The target is a DUF86 domain-containing protein. Its site is a mostly helical surface that mixes hydrophobic and charged side chains, and the binder is a nanobody. Every structure and binding effect described here is predicted by computation, and none has been measured.

Target sequence: MQREALKYLYDILAAAEKVQRFVAGSSEDDYLSDELLQSAVERQFEIIGEAIGKLHKIAPDEAERFVDYKKMIAFRNVLIHGYATIDPVIVWGVVESNLNDVLNQAREALSAD

Starting nanobody: EVKLVESGGGLVQPGGSLRLSCAASGRTDFPLLIGWYRQTPGKQRDLVAGIVLFGKLIYGDSVKGRFTISRDNTKNTVYLQMNSLKPEDTAVYYCAALNILPDQTTVSQYWGQGTQVTVSS

Here is the predicted structure of the unmutated complex.
């Protein structure tokens, strides 16, 4: 695997692990009432989506192993271009439904190398 | 362009049930959300229920346990089953789609014309 592709995979993993740490012990209600936590989590999803997009340009096979990678890229675009605050319950839904898949797939890709 | 058409509103007694339908046509490849908002006069539209990115179902606190959202992908239709209806559920219910096209960087918002739900004894 190309060295640049490994960099993007590490960026994805590091950002996903930050989300996992940031939300550890938080309920949905805790997240919805914590604007600092919301901002921190949103930033990490922006990094994840950007890194997946860059990975896709140089190693599309690796990027396409991420479940619904196109949706992760689109989610980053929403977070960046959403001048009006995105409803935090939507972001929390992504944490609950997708974060573990991102973690597992980044770890798998890096362990195979 | 996305076109949304609601149906199923009406007058119902407290404790009753209604099922709302939203037929979607047009391009819905990357919905951030497809679902239901409601509005009472003089207030902002509040989220009732939605299907968000990656298929997660979300609900407003006041309807959890009473309302169920579902989707039939073959008919491109979203349903809201409303049980144990209360007078405070009286509102205009709007189907909404927040959508990103693959070749665009902006979020497009699409709204139905709304359907009235009235819960009164």
């Amino acid at each position: 695997m190309q060295r640049e592709a490994l960099k993007y995979l590490y960026d994805i993993l590091a950002a996903a692990e930050k989300v996992q740490r940031f939300v550890a012990g938080s309920s949905e209600d805790d997240y919805l009432s914590d604007e600092l936590l919301q901002s921190a989590v949103e930033r990490q999803f922006e990094i994840i989506g950007e890194a997946i997009g860059k990975l896709h340009k140089i190693a599309p096979d690796e990027a396409e192993r991420f479940v619904d990678y196109k949706k992760m890229i689109a989610f980053r675009n929403v977070l960046i271009h959403g001048y009006a605050t995105i409803d935090p319950v939507i972001v929390w839904g992504v944490v609950e439904s997708n974060l573990n898949d991102v973690l597992n797939q980044a770890r798998e890709a890096l362990s195979a190398d | 362009e996305v076109k949304l058409v609601e149906s199923g509103g009406g007058l119902v007694q407290p404790g009753g049930s209604l099922r709302l339908s939203c037929a979607a046509s047009g391009r819905t490849d990357f919905p951030l959300l497809i679902g239901w908002y409601r509005q009472t006069p003089g207030k902002q539209r509040d989220l009732v229920a939605g299907i968000v990115l990656f298929g997660k179902l979300i609900y407003g606190d006041s309807v959890k346990g009473r309302f169920t959202i579902s989707r039939d992908n073959t008919k491109n239709t979203v349903y809201l089953q409303m049980n144990s209806l209360k007078p405070e559920d009286t509102a205009v219910y709007y189907c909404a789609a927040l959508n990103i096209l693959p070749d665009q960087t902006t979020v497009s918002q699409y709204w139905g014309q709304g359907t009235q739900v009235t819960v009164s004894s």

Residues are numbered sequentially along each chain, without an antibody numbering scheme. Each mutant is made from, and compared with, the incumbent, meaning the best design so far.

Combining L32V in CDR1 with V52Q in CDR2 makes computed binding go down. In the starting nanobody, Leu32 rests against the target's Phe75, Val78, Ile86 and Ile90, and the binder's Val52 also meets that last residue. The mutant has no reliable pose. Both a shorter side chain and a longer, polar one could suit this hydrophobic patch poorly, but their effects cannot be separated.

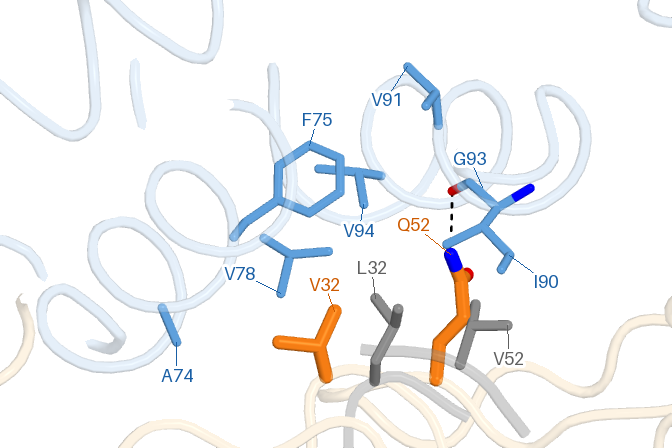
L32V and V52Q are shown with old side chains in gray, new ones in orange, and target residues, including Phe75, Val78 and Ile90, in blue. Only one of the repeated predictions is pictured each time, with dashes for its possible hydrogen bonds; a bond that most other predictions lack is treated as absent in the text.

The CDR2 mutant L53F is expected to be a weaker binder. The binder's Leu53 lies against target Lys71 and Phe75, while the mutant cannot be placed with confidence. Phenylalanine is also hydrophobic, so the likely difficulty is the size or shape of its ring.

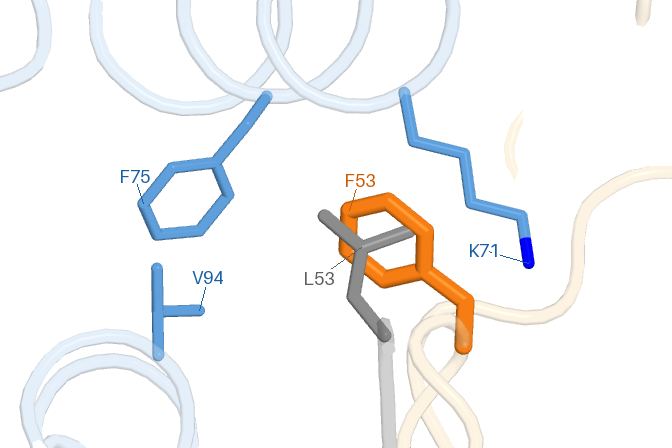
L53F is shown beside target Lys71, Phe75 and Val94.

With L33R in CDR1 and V52T together, predicted affinity is lower. Both original side chains touch target Ile90, and both replacements bring polarity to that nonpolar contact. No dependable pose emerges, and this pair alone cannot show which mutation is responsible.

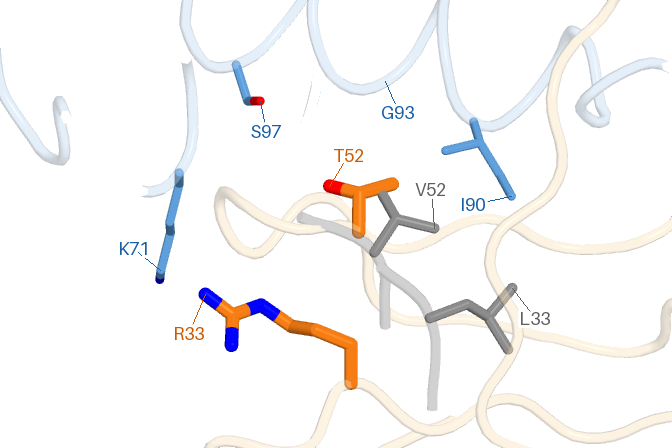
The L33R, V52T mutant is laid onto the incumbent's pose near target Lys71, Ile90, Gly93 and Ser97.

For F54N in CDR2, the predicted effect is negative. The ring of the binder's Phe54 nestles among target Asp68, Lys71, Met72, Val94 and Asn98. The mutant's placement is uncertain, but a small polar amide probably cannot replace that broad packing surface.

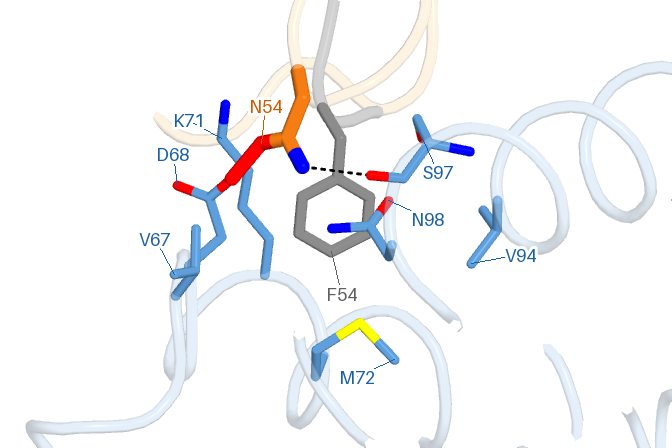
F54N appears among target Asp68, Lys71, Met72, Val94 and Asn98.

When L33R is made alone, predicted binding is reduced. The leucine's contact with target Ile90 gives way to a complex with no well-defined arrangement, plausibly because a long, charged side chain is a poor neighbor for isoleucine. This mutation could by itself account for the earlier loss when paired with V52T.

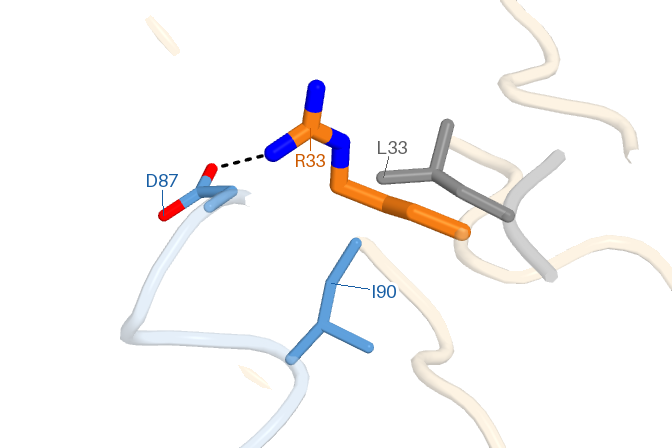
L33R is shown near target Asp87 and Ile90.

Pairing K56Y in CDR2 with T106S in CDR3 makes computed binding go up. The binder's Lys56 touches target Gly93 and forms a salt bridge with target Glu96. Tyrosine gives up the salt bridge, lies against both residues and adds a hydrogen bond to target Glu28. Binder position 106 has no lasting target contact before or after, so the tyrosine is the likelier cause, though it is not tested alone. Both mutations enter the incumbent.

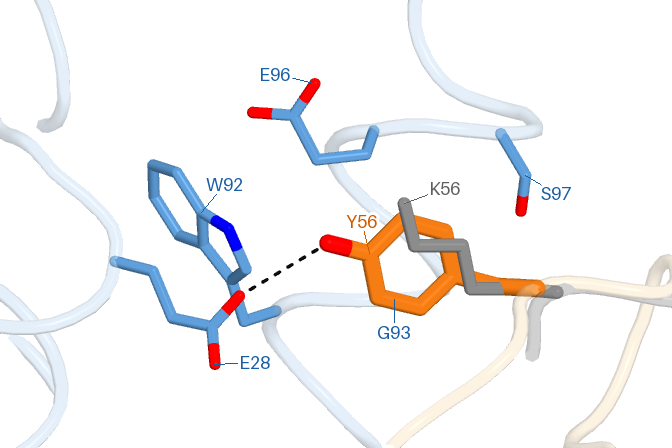
K56Y is shown with target Glu28, Trp92, Gly93, Glu96 and Ser97.

F30R in CDR1 with T105G in CDR3 leaves predicted binding essentially unchanged. The binder's Phe30 leans on target Lys70 and Lys71, whereas arginine only grazes Lys70. Its Thr105 brushes target His81, and glycine makes similarly faint contact with target Asn77, Val78 and His81. Binder Leu32 also loses target Val78. These contacts seem dispensable, unless the two mutations offset each other. The incumbent stays.

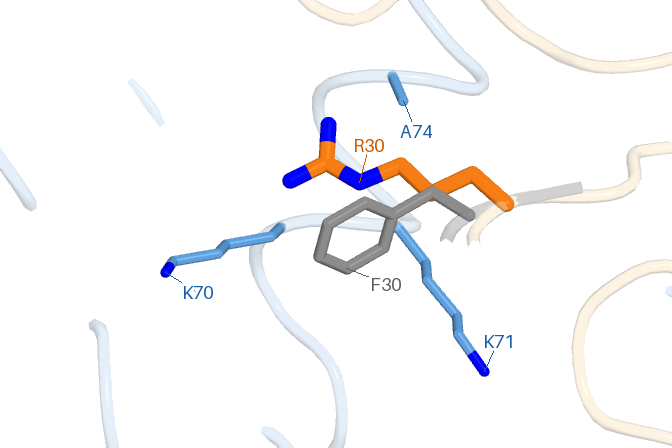
F30R appears beside target Lys70, Lys71 and Ala74.

Y56R gives much lower predicted affinity. It removes the tyrosine that hydrogen-bonds to target Glu28 and covers target Gly93 and Glu96, and no trustworthy pose remains. Arginine might seem a natural partner for two glutamates, but positive charge apparently cannot substitute for the ring and its hydroxyl.

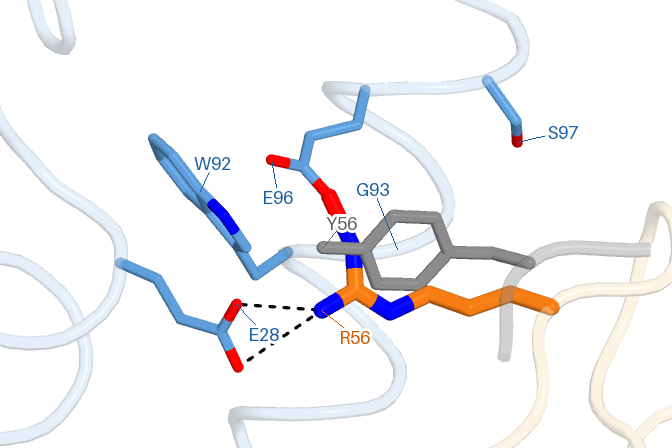
Y56R is shown near target Glu28, Gly93 and Glu96.

The predicted effect of Y56M is strongly negative. Methionine is flexible and cannot donate the hydrogen bond to target Glu28, and the mutant's position on the target is unresolved. Hydrophobicity alone therefore seems insufficient too. A flat ring may fit especially well over target Gly93, where the lack of a side chain exposes the helix backbone.

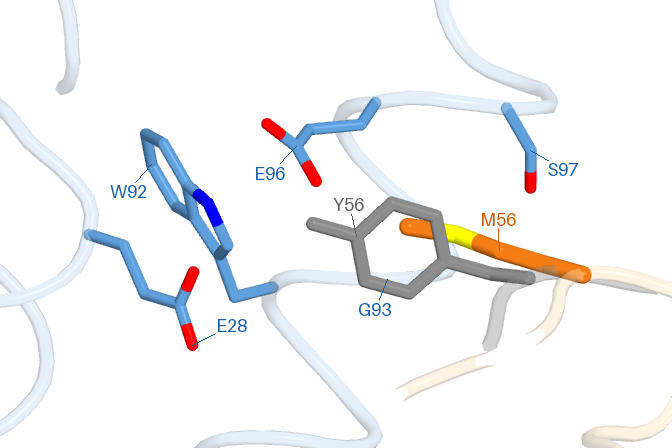
Y56M is shown with target Glu28, Trp92, Gly93 and Glu96.

With T105I, computed binding stays about level. Isoleucine turns the threonine's glancing contact with target His81 into fuller packing, while binder Leu32 loses contact with target Val78. The added hydrophobic surface brings no evident net benefit, and the mutation is not kept.

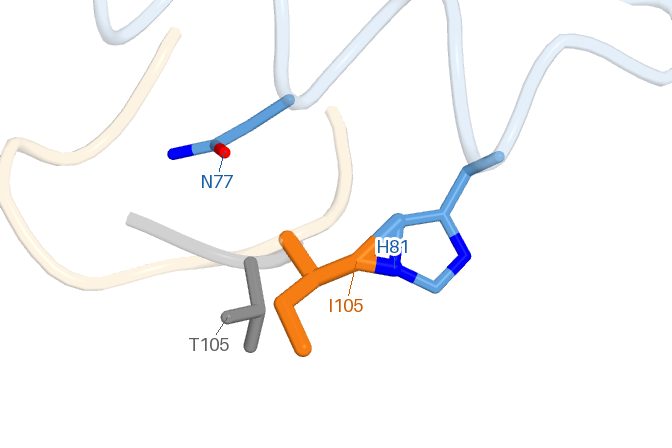
T105I appears next to target Asn77 and His81.

The CDR1 mutant P31M is expected to be a stronger binder. Neither proline nor methionine holds a consistent contact with the target, so direct packing does not explain the gain. Elsewhere, binder Phe30 and Gln104 both gain contact with target Ala74, while binder Leu32 loses target Val78. Removing proline's backbone constraint may let the loops settle differently. This mutant becomes the incumbent.

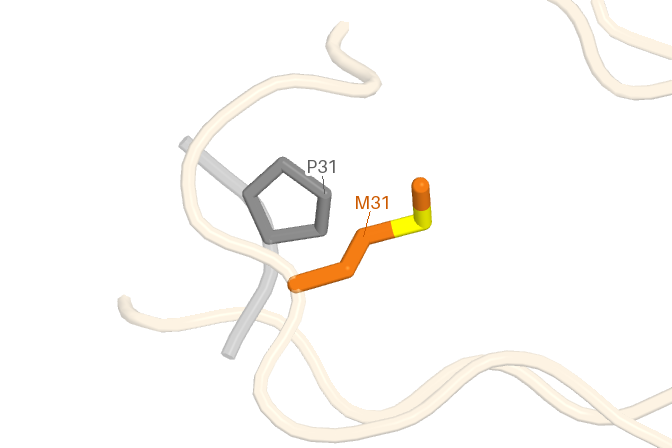
P31M is shown with no target residue close enough to be drawn.

F54H lowers predicted affinity. Histidine trades the phenylalanine's broad packing for hydrogen bonds to target Asp68 and the backbone of target Ser97, and the nanobody shifts. The backbone of binder Met31 now hydrogen-bonds to target Lys71, binder Tyr56 hydrogen-bonds to target Trp92, and binder Leu53 reaches target Val94. However, binder Phe30 leaves target Lys71 and Ala74, and binder Leu32 leaves target Ile90. Together with F54N, this suggests that nonpolar packing is worth more here than added polar bonds.

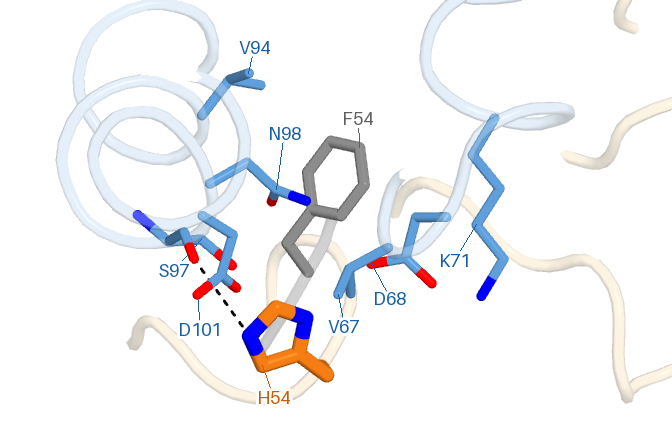
F54H appears among target Asp68, Lys71, Val94, Ser97 and Asn98.

When CDR3 carries both I100V and T105S, computed binding goes down. Valine retains the isoleucine's contacts with target Ala74 and Val78, but serine only skims target His81, against which threonine sits in this incumbent. Binder Gln104 also loses its packing with target Ala74 and Asn77 and its hydrogen bond to the latter. Trimming both side chains may loosen the loop, though the pair does not single out either mutation.

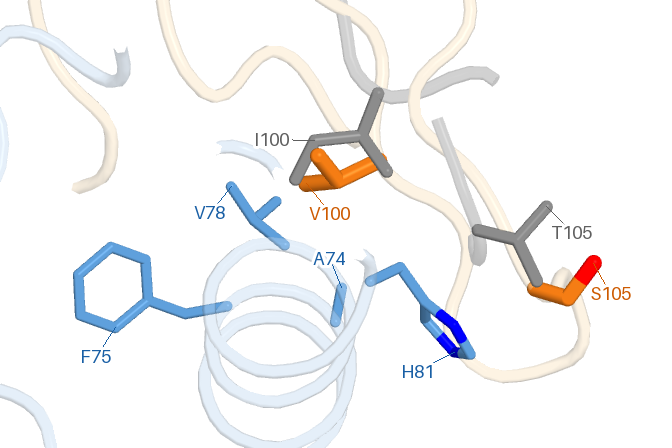
I100V and T105S are shown with target Ala74, Phe75, Val78 and His81.

With L32G and I100L together, predicted binding is sharply reduced. In the incumbent, binder Leu32 meets target Phe75 and Ile90, and binder Ile100 meets target Ala74 and Val78, but the mutant finds no convincing pose. Glycine removes a hydrophobic side chain and frees the backbone, while leucine changes the branching at position 100. Either could disturb the fit.

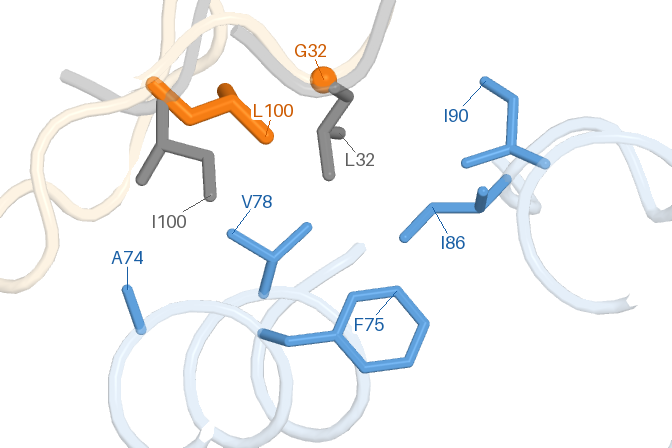
The L32G, I100L mutant is laid onto the incumbent's pose near target Ala74, Phe75, Val78 and Ile90.

When V52T is made alone, predicted binding is greatly improved. Valine sits against target Ile90 and Gly93, and threonine touches them only lightly, so the contacts do not explain the gain. Threonine keeps valine's branched shape, and its hydroxyl may suit the local loop or solvent better. The earlier loss alongside L33R probably reflects the arginine, although the rest of the nanobody has since changed. V52T joins the incumbent.

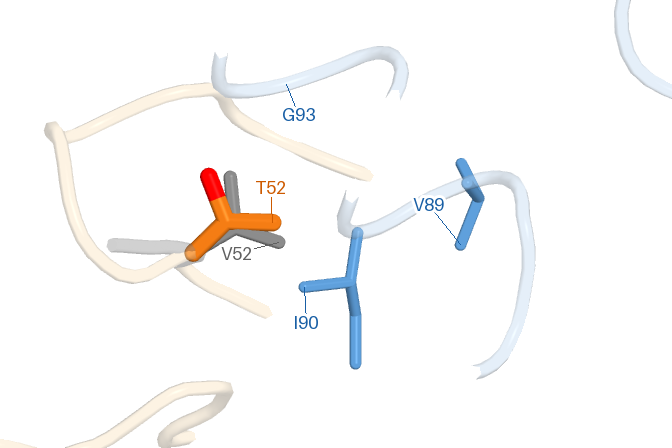
V52T is shown beside target Val89, Ile90 and Gly93.

For T105S on its own, the predicted effect is roughly neutral. Serine rests against target His81 as threonine does, so the methyl group seems unnecessary. This points to I100V as the likelier cause of the earlier paired loss, with the caveat that V52T is now present. The incumbent is retained.

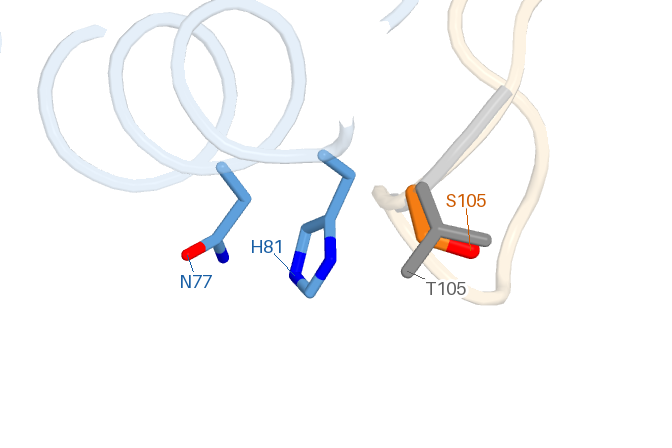
T105S appears next to target Asn77 and His81.

The best design overall carries P31M, V52T, K56Y and T106S. Its predicted affinity is much higher than that of the starting nanobody, and its interface is modelled with confidence.

Final nanobody: EVKLVESGGGLVQPGGSLRLSCAASGRTDFMLLIGWYRQTPGKQRDLVAGITLFGYLIYGDSVKGRFTISRDNTKNTVYLQMNSLKPEDTAVYYCAALNILPDQTSVSQYWGQGTQVTVSS

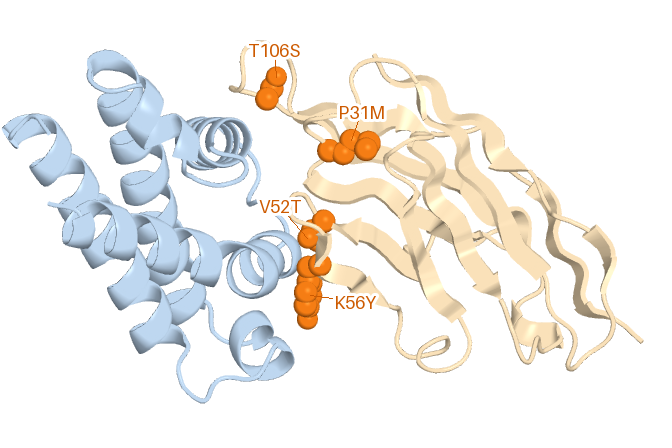
The whole final complex is shown with the target in pale blue, the binder in pale orange and the side chains that differ from the start as orange spheres.

The predictions favor a closely fitted hydrophobic interface with a few well-placed hydrogen bonds. Binder Leu32 and Leu53 cover target Phe75, with Leu32 also reaching target Ile90. Binder Phe54 supplies a nonpolar ring by target Met72 and Val94, and binder Ile100 seems best kept against target Ala74 and Val78. Tyrosine is favored at binder position 56, where it lies along target Trp92, Gly93 and Glu96 and hydrogen-bonds to target Glu28 and, through its backbone, target Ser97. The binder's Ile58, Gln104 and Val107 add contacts with target Val89, Asn77 and Val78 respectively, though their importance is untested.

The predictions also favor methionine at binder position 31 and threonine at 52, despite little direct contact, while position 105 tolerates varied side chains. They argue against arginine at 33, phenylalanine at 53, polar replacements at 54, arginine or methionine at 56 and, on the evidence of paired mutations only, shortening the binder's Leu32 or reshaping its Ile100.